# Substitutions in a minibinder against a putative ester cyclase

The target was a putative ester cyclase from Cyanophyceae.

Target sequence: MNNPGNKQIVMRFYEAFNDRNLDKLDRVLQSGWMIHPQLPGQGSALQKYKPIAAAFLAAFPDLQFKIEGTIAEDDTVAVRATIVGTQRGKWLGVAPTGQRIQIVAHDFHRIEAGQIAESWHLEDWLLGMQQMKATI

Starting binder sequence: MDFAEFFLEIAEFINENPNPSYTELVDKIKELYGKDGDDDVEFDEFVWAILQAFQNLIRFDDQ

This is the structural model for those sequences.
């Protein structure tokens, strides 16, 4: 079954990155948003996630999430995405190399009351690491 | 130490200590990260990437 309302809500999460405006996440994510795996430290998941997301955008100024497909069922949206970008800042311990990355990101998002209440993330950073360390 | 080096060290840790708790894993990541710099965003980057990779092998006791 097609659920375009929930799919549109989830797309705004990726638009925050593509538009380089992470303040949009405050409208997309519930105040009690739960992220899996759980991030360490004190504070809400959003408070812990935004600095990491900002560092990500800074490391890859041309970062884009390319949505390859979405499936919505009940309150959940599954997203198959590709992350692309050129490394211009330090990321995961690697000094900027100017290399292009292209890696898979698979996410699940649970929608509640028009916002994302819970997310499950998996990104292929072993491949991303190889791509960043590749010679020009 | 970069992510690939962290990944291999964490895999070895889990081989030696199966099904560690979330706290045990984060403590191991802290040990490997060292005190050569601040642990703010850079530390959180490593934790995030490692947790994604190994989440099915650890215990999230408080959730």
């Amino acid at each position: 079954m097609n659920n375009p309302g929930n799919k549109q809500i989830v797309m705004r999460f990726y638009e925050a990155f593509n538009d380089r405006n992470l303040d949009k996440l405050d409208r997309v994510l519930q105040s009690g948003w739960m992220i899996h795996p759980q991030l360490p430290g004190q504070g809400s998941a959003l408070q812990k996630y935004k600095p990491i997301a900002a560092a990500f955008l800074a490391a890859f100024p041309d970062l884009q999430f390319k949505i390859e497909g979405t499936i919505a069922e009940d309150d959940t949206v599954a997203v198959r995405a590709t992350i692309v970008g050129t490394q211009r800042g330090k990321w995961l311990g690697v000094a900027p190399t100017g290399q292009r990355i292209q890696i898979v990101a698979h996410d699940f998002h649970r929608i509640e009351a028009g916002q994302i209440a819970e997310s499950w993330h998996l990104e292929d950073w072993l491949l991303g690491m190889q791509q960043m360390k590749a010679t020009i | 130490m970069d992510f690939a080096e962290f990944f291999l060290e964490i895999a070895e840790f889990i081989n030696e200590n199966p099904n560690p708790s979330y706290t045990e894993l984060v403590d191991k990541i802290k040990e490997l990260y060292g005190k050569d710099g601040d642990d703010d965003v850079e530390f959180d980057e490593f934790v995030w990437a490692i947790l994604q990779a190994f989440q099915n092998l650890i215990r999230f006791d408080d959730q």

All structures and outcomes described here are a model's predictions of the interface, not laboratory measurements.

## F7L

Carrying F7L, the binder formed a predicted interaction that roughly matched that of the starting design, which remained the reference (the best design so far). In the binder's first helix, Phe7 lay against the target's Leu126, and Leu7 did the same. The binder's Gln52 also gained contact with the target's Glu123. This hydrophobic site did not appear to require an aromatic ring.

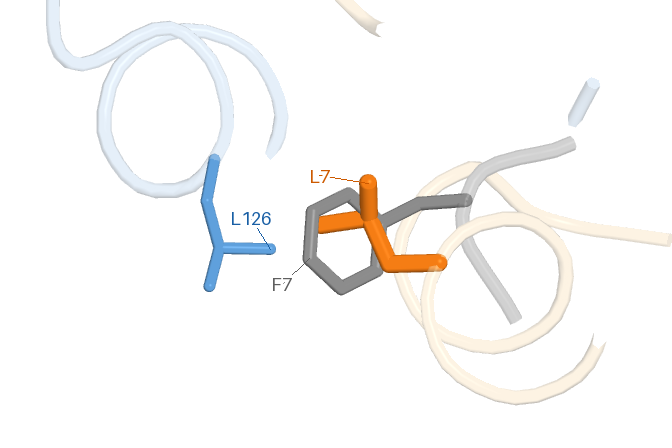
F7L beside the target's Leu126, with the old side chain in gray, the new one in orange and target residues in blue. Here and below, any dashes link polar atoms that lie close in one sampled model; the text follows the consensus of the predictions, so the two can differ.

## F46P

The predicted effect of F46P on binding was detrimental, and the reference was retained. Phe46, in the binder's third helix, had only grazed the target's Leu92, and the proline variant could not be placed reliably on the target. Proline lacks a backbone amide hydrogen, so it may have distorted the helix that supplied most of the interface.

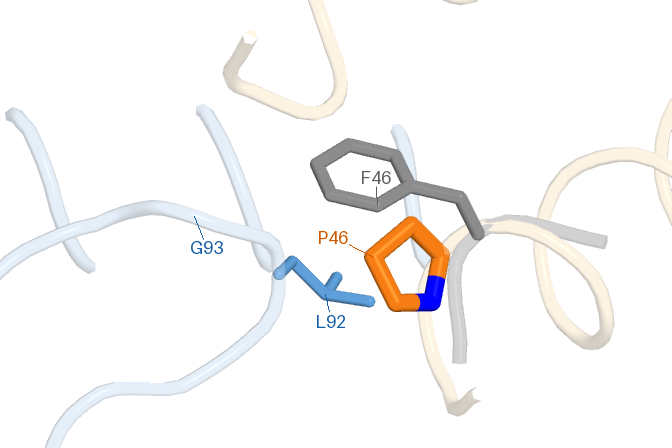
F46P with the target's Leu92 and Gly93.

## V41F

The V41F change was predicted to hurt binding and was not kept. Val41, early in the third helix, rested on the target's Pro51 and Ile52, whereas Phe41 reached only Pro51. The binder's Tyr22 also lost its hydrogen bond to the backbone of the target's Leu39. The ring was probably too bulky to sit against the target helix as valine had.

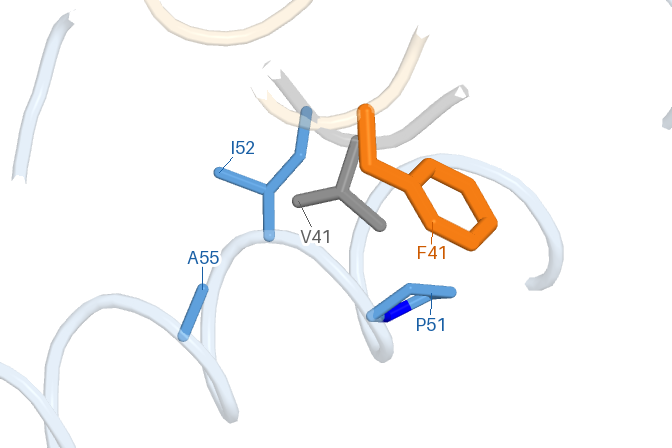
V41F with the target's Pro51, Ile52 and Ala55.

## W48L

In the predictions, W48L left affinity for the target higher, and this variant became the reference. Trp48, in the middle of the third helix, had touched the target's Ile35, His36, Pro37, Leu39 and His121. Leu48 kept Pro37 and Leu39 and exchanged the others for Tyr49 and Ile52. The smaller aliphatic side chain may have fitted better between the target's loop and helix.

Elsewhere, the binder's Asp2 and Val26 gained contact with the target's Gly93 and Pro40, respectively. The gain came despite the loss of hydrogen bonds from the binder's Tyr22 and Glu45 to the target's Leu39 and Leu92 backbones, and of packing between the binder's Glu42 and the target's Lys90.

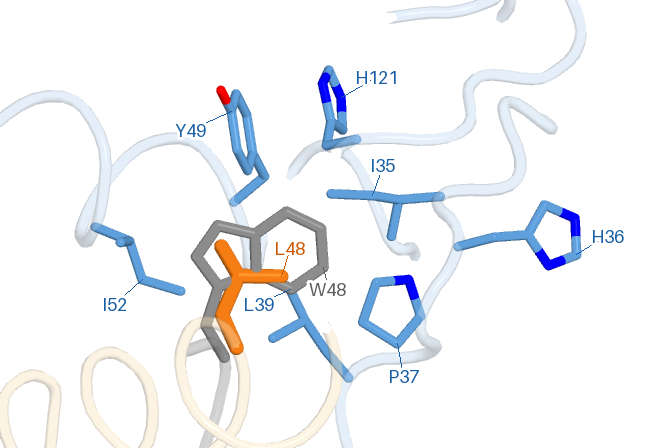
W48L with the target's Ile35, His36, Pro37, Leu39, Tyr49, Ile52 and His121.

## D44M and V47A

The D44M/V47A variant looked like a better binder than the reference in the model, and it was carried forward. Within the third helix, Asp44 had touched only the target's Ile52, while Met44 extended to Leu39, Pro40 and Lys48 as well. Ala47 preserved the contact that valine had made with Pro40. The binder's Asp38 and Phe43 also reached the target's Gly41 and Pro40, respectively, and its Glu45 regained the hydrogen bond to the target's Leu92 backbone.

Replacing a carboxylate with a flexible hydrophobic chain plausibly suited this largely nonpolar patch, and alanine may have allowed a closer approach. Neither substitution was tested alone, so their contributions could not be separated.

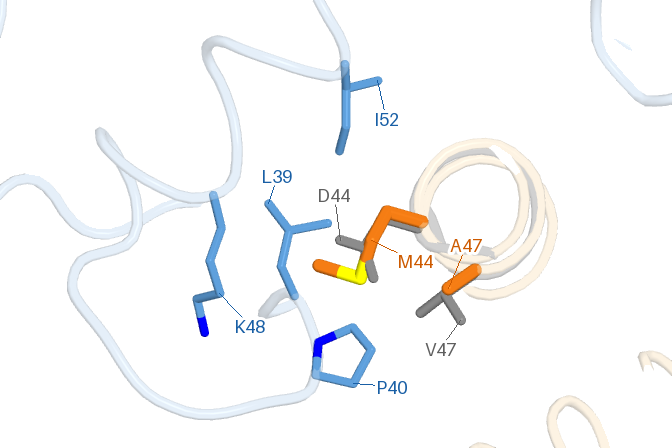
D44M and V47A with the target's Leu39, Pro40, Lys48 and Ile52.

## L51Q

With L51Q, the binder formed a predicted interaction far weaker than that of the reference, which was retained. Leu51, in the third helix, had covered the target's Pro37, and the glutamine variant yielded no dependable binding arrangement. A polar amide was probably a poor replacement for leucine against the nonpolar proline ring.

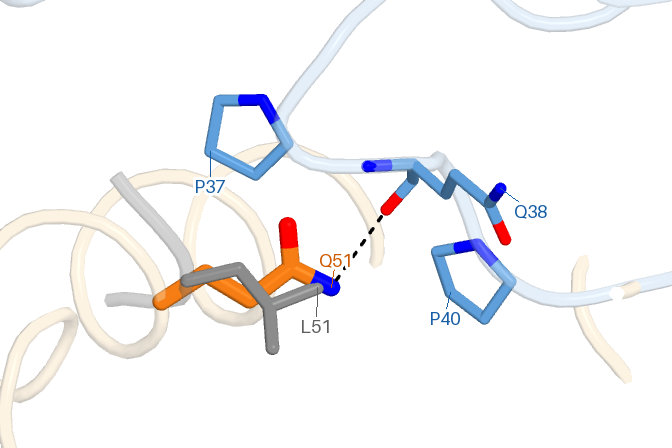
L51Q with the target's Pro37, Gln38 and Pro40.

## D38K and A47L

The combined effect of D38K and A47L on predicted binding was detrimental, and neither was kept. Asp38, in the loop before the third helix, had touched the target's Gly41, but Lys38 made no stable contact. Leu47 still met the target's Pro40, although the binder's Phe43 no longer did. The binder's Leu48 picked up a contact with the target's Pro37. Crowding near Pro40 or the charge reversal in the loop could each have been responsible.

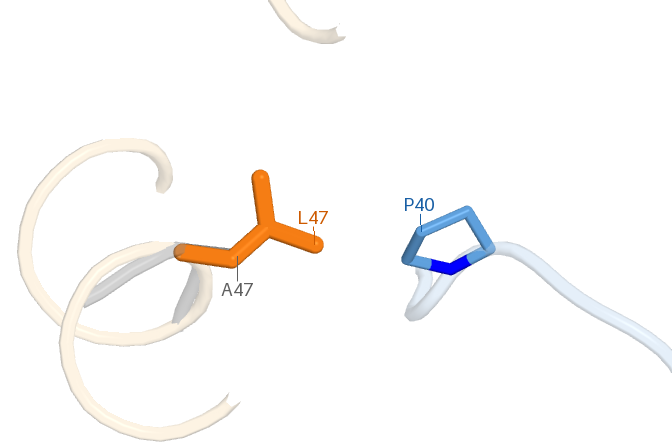
A47L beside the target's Pro40.

## D2V

The D2V change was predicted to be neutral for binding, so the reference stood. Near the binder's N terminus, Asp2 touched the target's Gly93 and Met129 and formed a salt bridge with Lys133. Val2 gave up the salt bridge, kept the other contacts and added the target's Val94, while the binder's Ala4 reached Met129. The added nonpolar packing may have offset the lost charge pair.

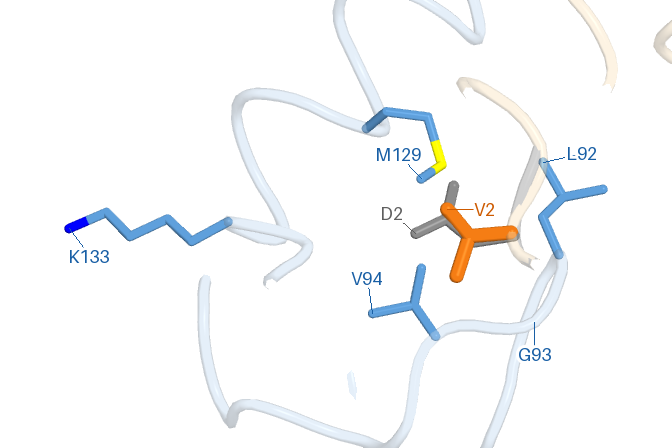
D2V with the target's Leu92, Gly93, Val94, Met129 and Lys133.

## Y22R

According to the model, Y22R left affinity about where it was, and it was not adopted. Tyr22, in the binder's second helix, hydrogen-bonded to the backbone of the target's Gln38 and Leu39 and lay against Gln38. Arg22 reproduced the hydrogen bonds without the packing. This suggested that reaching the loop backbone with a hydrogen-bonding group mattered more than having a ring.

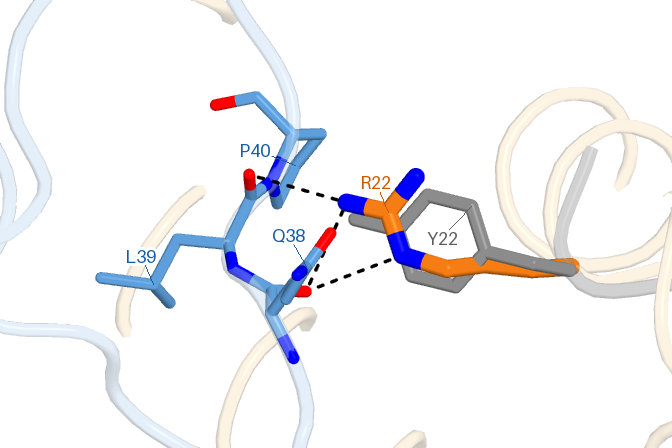
Y22R with the target's Gln38, Leu39 and Pro40.

## E42H and L51V

The E42H/L51V variant looked like a far worse binder than the reference in the predictions, and it was discarded. Both positions lay in the third helix. His42 touched the target's Lys90 but lacked the salt bridge made by Glu42, while the shorter Val51 still met the target's Pro37. The binder's Asp38 and Leu48 lost contact with the target's Gly41 and Ile52, respectively. The missing charge pair, reduced coverage of Pro37, or both may have unsettled the helix.

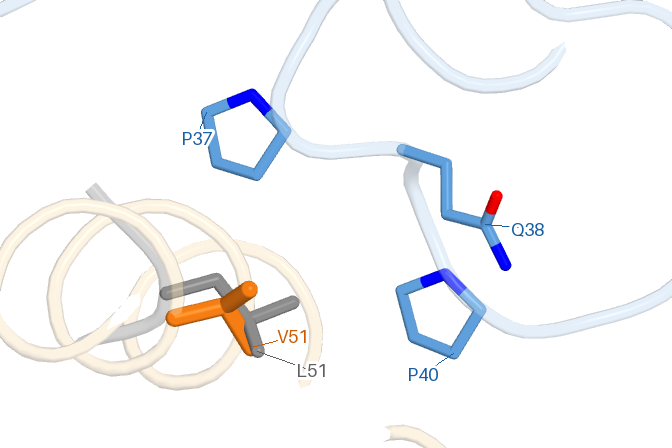
L51V with the target's Pro37, Gln38 and Pro40.

## K35G and F46I

Carrying K35G and F46I, the binder formed a predicted interaction stronger than that of the reference, and this variant replaced it. Position 35, in a binder loop, made no stable target contact as either lysine or glycine. In the third helix, Phe46 had by now come to rest on the target's Leu92 and Gly93, and Ile46 kept only Leu92. The binder's Asp2 gained contact with the target's Val94 and its Gln63 formed a hydrogen bond to the target's Gln38, while its Ala49 left the target's Leu92.

The contacts at the substituted positions did not explain the gain. A more flexible loop or a better aliphatic fit against Leu92 was possible, but neither substitution was isolated.

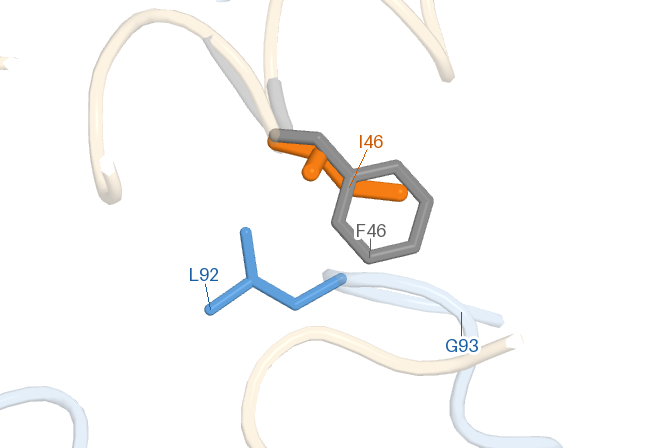
F46I with the target's Leu92 and Gly93.

## L51Q in the K35G/F46I background

The predicted effect of L51Q on binding was strongly detrimental in this background too, and the reference was unchanged. Leu51 had still rested on the target's Pro37, and with glutamine the model again found no reliable placement for the binder. The repeated result supported a need for hydrophobic cover at this site.

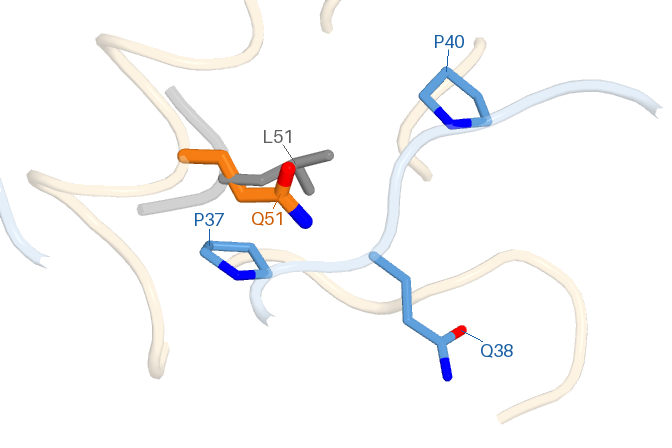
L51Q in the K35G/F46I background, with the target's Pro37, Gln38 and Pro40.

## A47V and L51Q

The A47V/L51Q change was predicted to hurt binding severely and was not kept. Val47 maintained contact with the target's Pro40, and Gln51 both touched Pro37 and hydrogen-bonded to the backbone of Gln38. The binder's Ala49 regained the target's Leu92, but its Phe43, Leu48 and Gln63 lost their respective contacts with the target's Pro40, Ile52 and Gln38. The new hydrogen bond apparently could not make up for the missing leucine. Because L51Q alone had given a similarly large predicted loss, the role of A47V remained unclear.

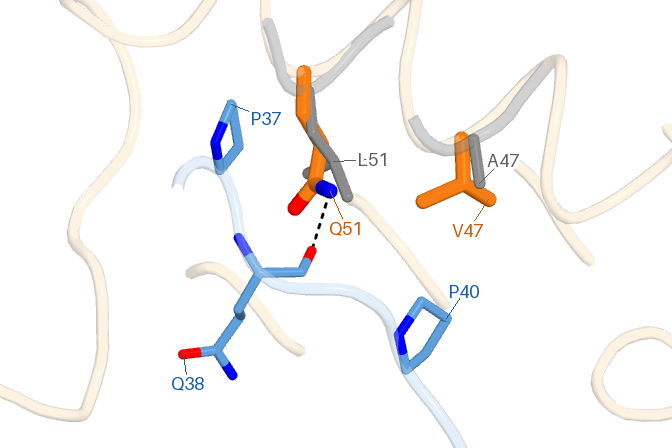
A47V and L51Q with the target's Pro37, Gln38 and Pro40.

## E42A and F43M

Together, E42A and F43M appeared to leave predicted affinity far lower, and the reference was retained. At the start of the third helix, Glu42 had formed a salt bridge with the target's Lys90, and Phe43 had lain against Pro40. The variant could not be positioned with confidence. Alanine could not pair with lysine, and methionine may have supported the interface or the binder's fold less well than the ring, but the two effects were not separable.

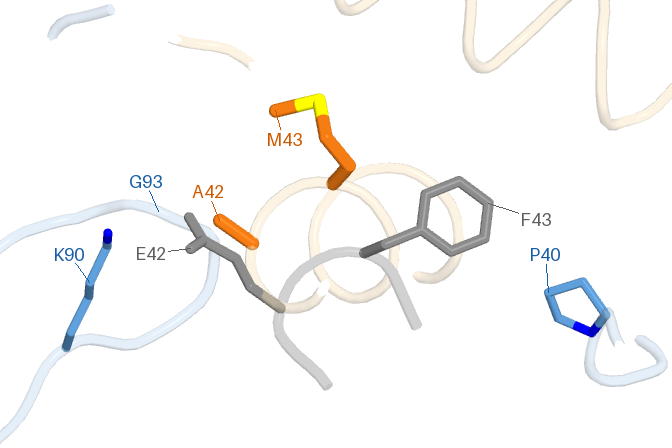
E42A and F43M with the target's Pro40, Lys90 and Gly93.

## A53H

The A53H variant was modelled as a far worse binder than the reference and was not adopted. Ala53, late in the third helix, had no stable target contact, and His53 only brushed the target's Glu123. The binder's Leu48 gained the target's Pro37, but its Asp2 and Gln63 lost the target's Val94 and Gln38, respectively. These changes at both ends of the chain suggested that the larger side chain had disturbed the binder's packing or seating.

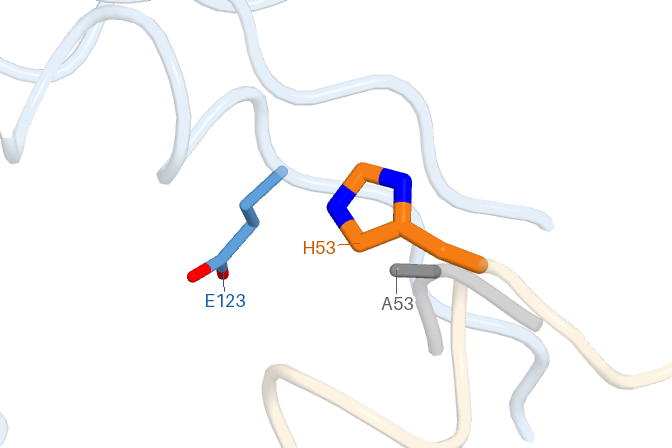
A53H beside the target's Glu123.

## E24Q and A53H

With E24Q and A53H, the binder formed a predicted interaction weaker than that of the reference, and neither substitution was kept. Position 24, in the second helix, had no stable target contact before or after, while His53 now lay against the target's Leu126. The binder's Leu48 and Ala49 gained the target's Pro37 and Leu92, respectively, and its Gln55 hydrogen-bonded to the target's His121 backbone. The binder's Asp2 and Gln63 again lost the target's Val94 and Gln38, consistent with the same disturbance by histidine. The predicted loss was smaller than with A53H alone, but no direct contact of Gln24 accounted for this.

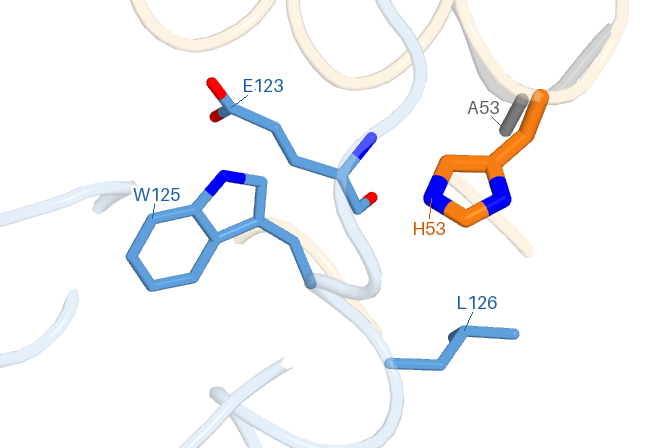
A53H with the target's Glu123, Trp125 and Leu126.

## The final design and the target's preferences

The best design overall carried K35G, D44M, F46I, V47A and W48L. It was predicted to bind far better than the starting design, and its interface was modelled with confidence.

Final binder sequence: MDFAEFFLEIAEFINENPNPSYTELVDKIKELYGGDGDDDVEFMEIALAILQAFQNLIRFDDQ

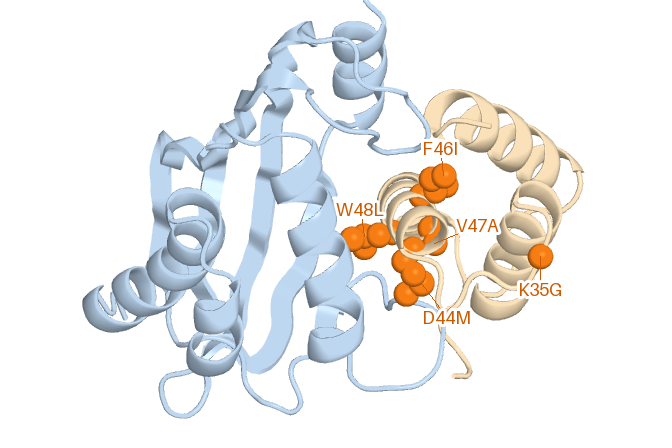
The whole final complex, with the target in pale blue, the binder in pale orange and the side chains that differ from the start as orange spheres.

The predictions favored a third helix that presented fitted, nonpolar side chains to the target's Pro37, Leu39, Pro40 and Ile52. The clearest preferences in the binder were leucine at 51 over the target's Pro37, leucine rather than tryptophan at 48, and valine rather than phenylalanine at 41. Methionine at 44 with alanine at 47, and glycine at 35 with isoleucine at 46, were favored as pairs. The binder's Glu42, opposite the target's Lys90, and its Phe43, against the target's Pro40, also seemed worth keeping, although they were only replaced alongside other substitutions.

Around this core, the binder's Phe3 lay against the target's Leu92, Trp125, Leu126 and Met129, and its Glu45 and Gln52 hydrogen-bonded to the target backbone at Leu92 and Glu123. These residues were not varied. Other binder positions were more tolerant, accepting phenylalanine or leucine at 7, tyrosine or arginine at 22, and aspartate or valine at 2.

The predictions argued against glutamine at binder position 51, proline at 46, histidine in place of the small Ala53 and, less certainly, side chains larger than alanine at 47. Overall, they favored close hydrophobic fit over added bulk, and a new hydrogen bond did not appear to compensate for losing that fit.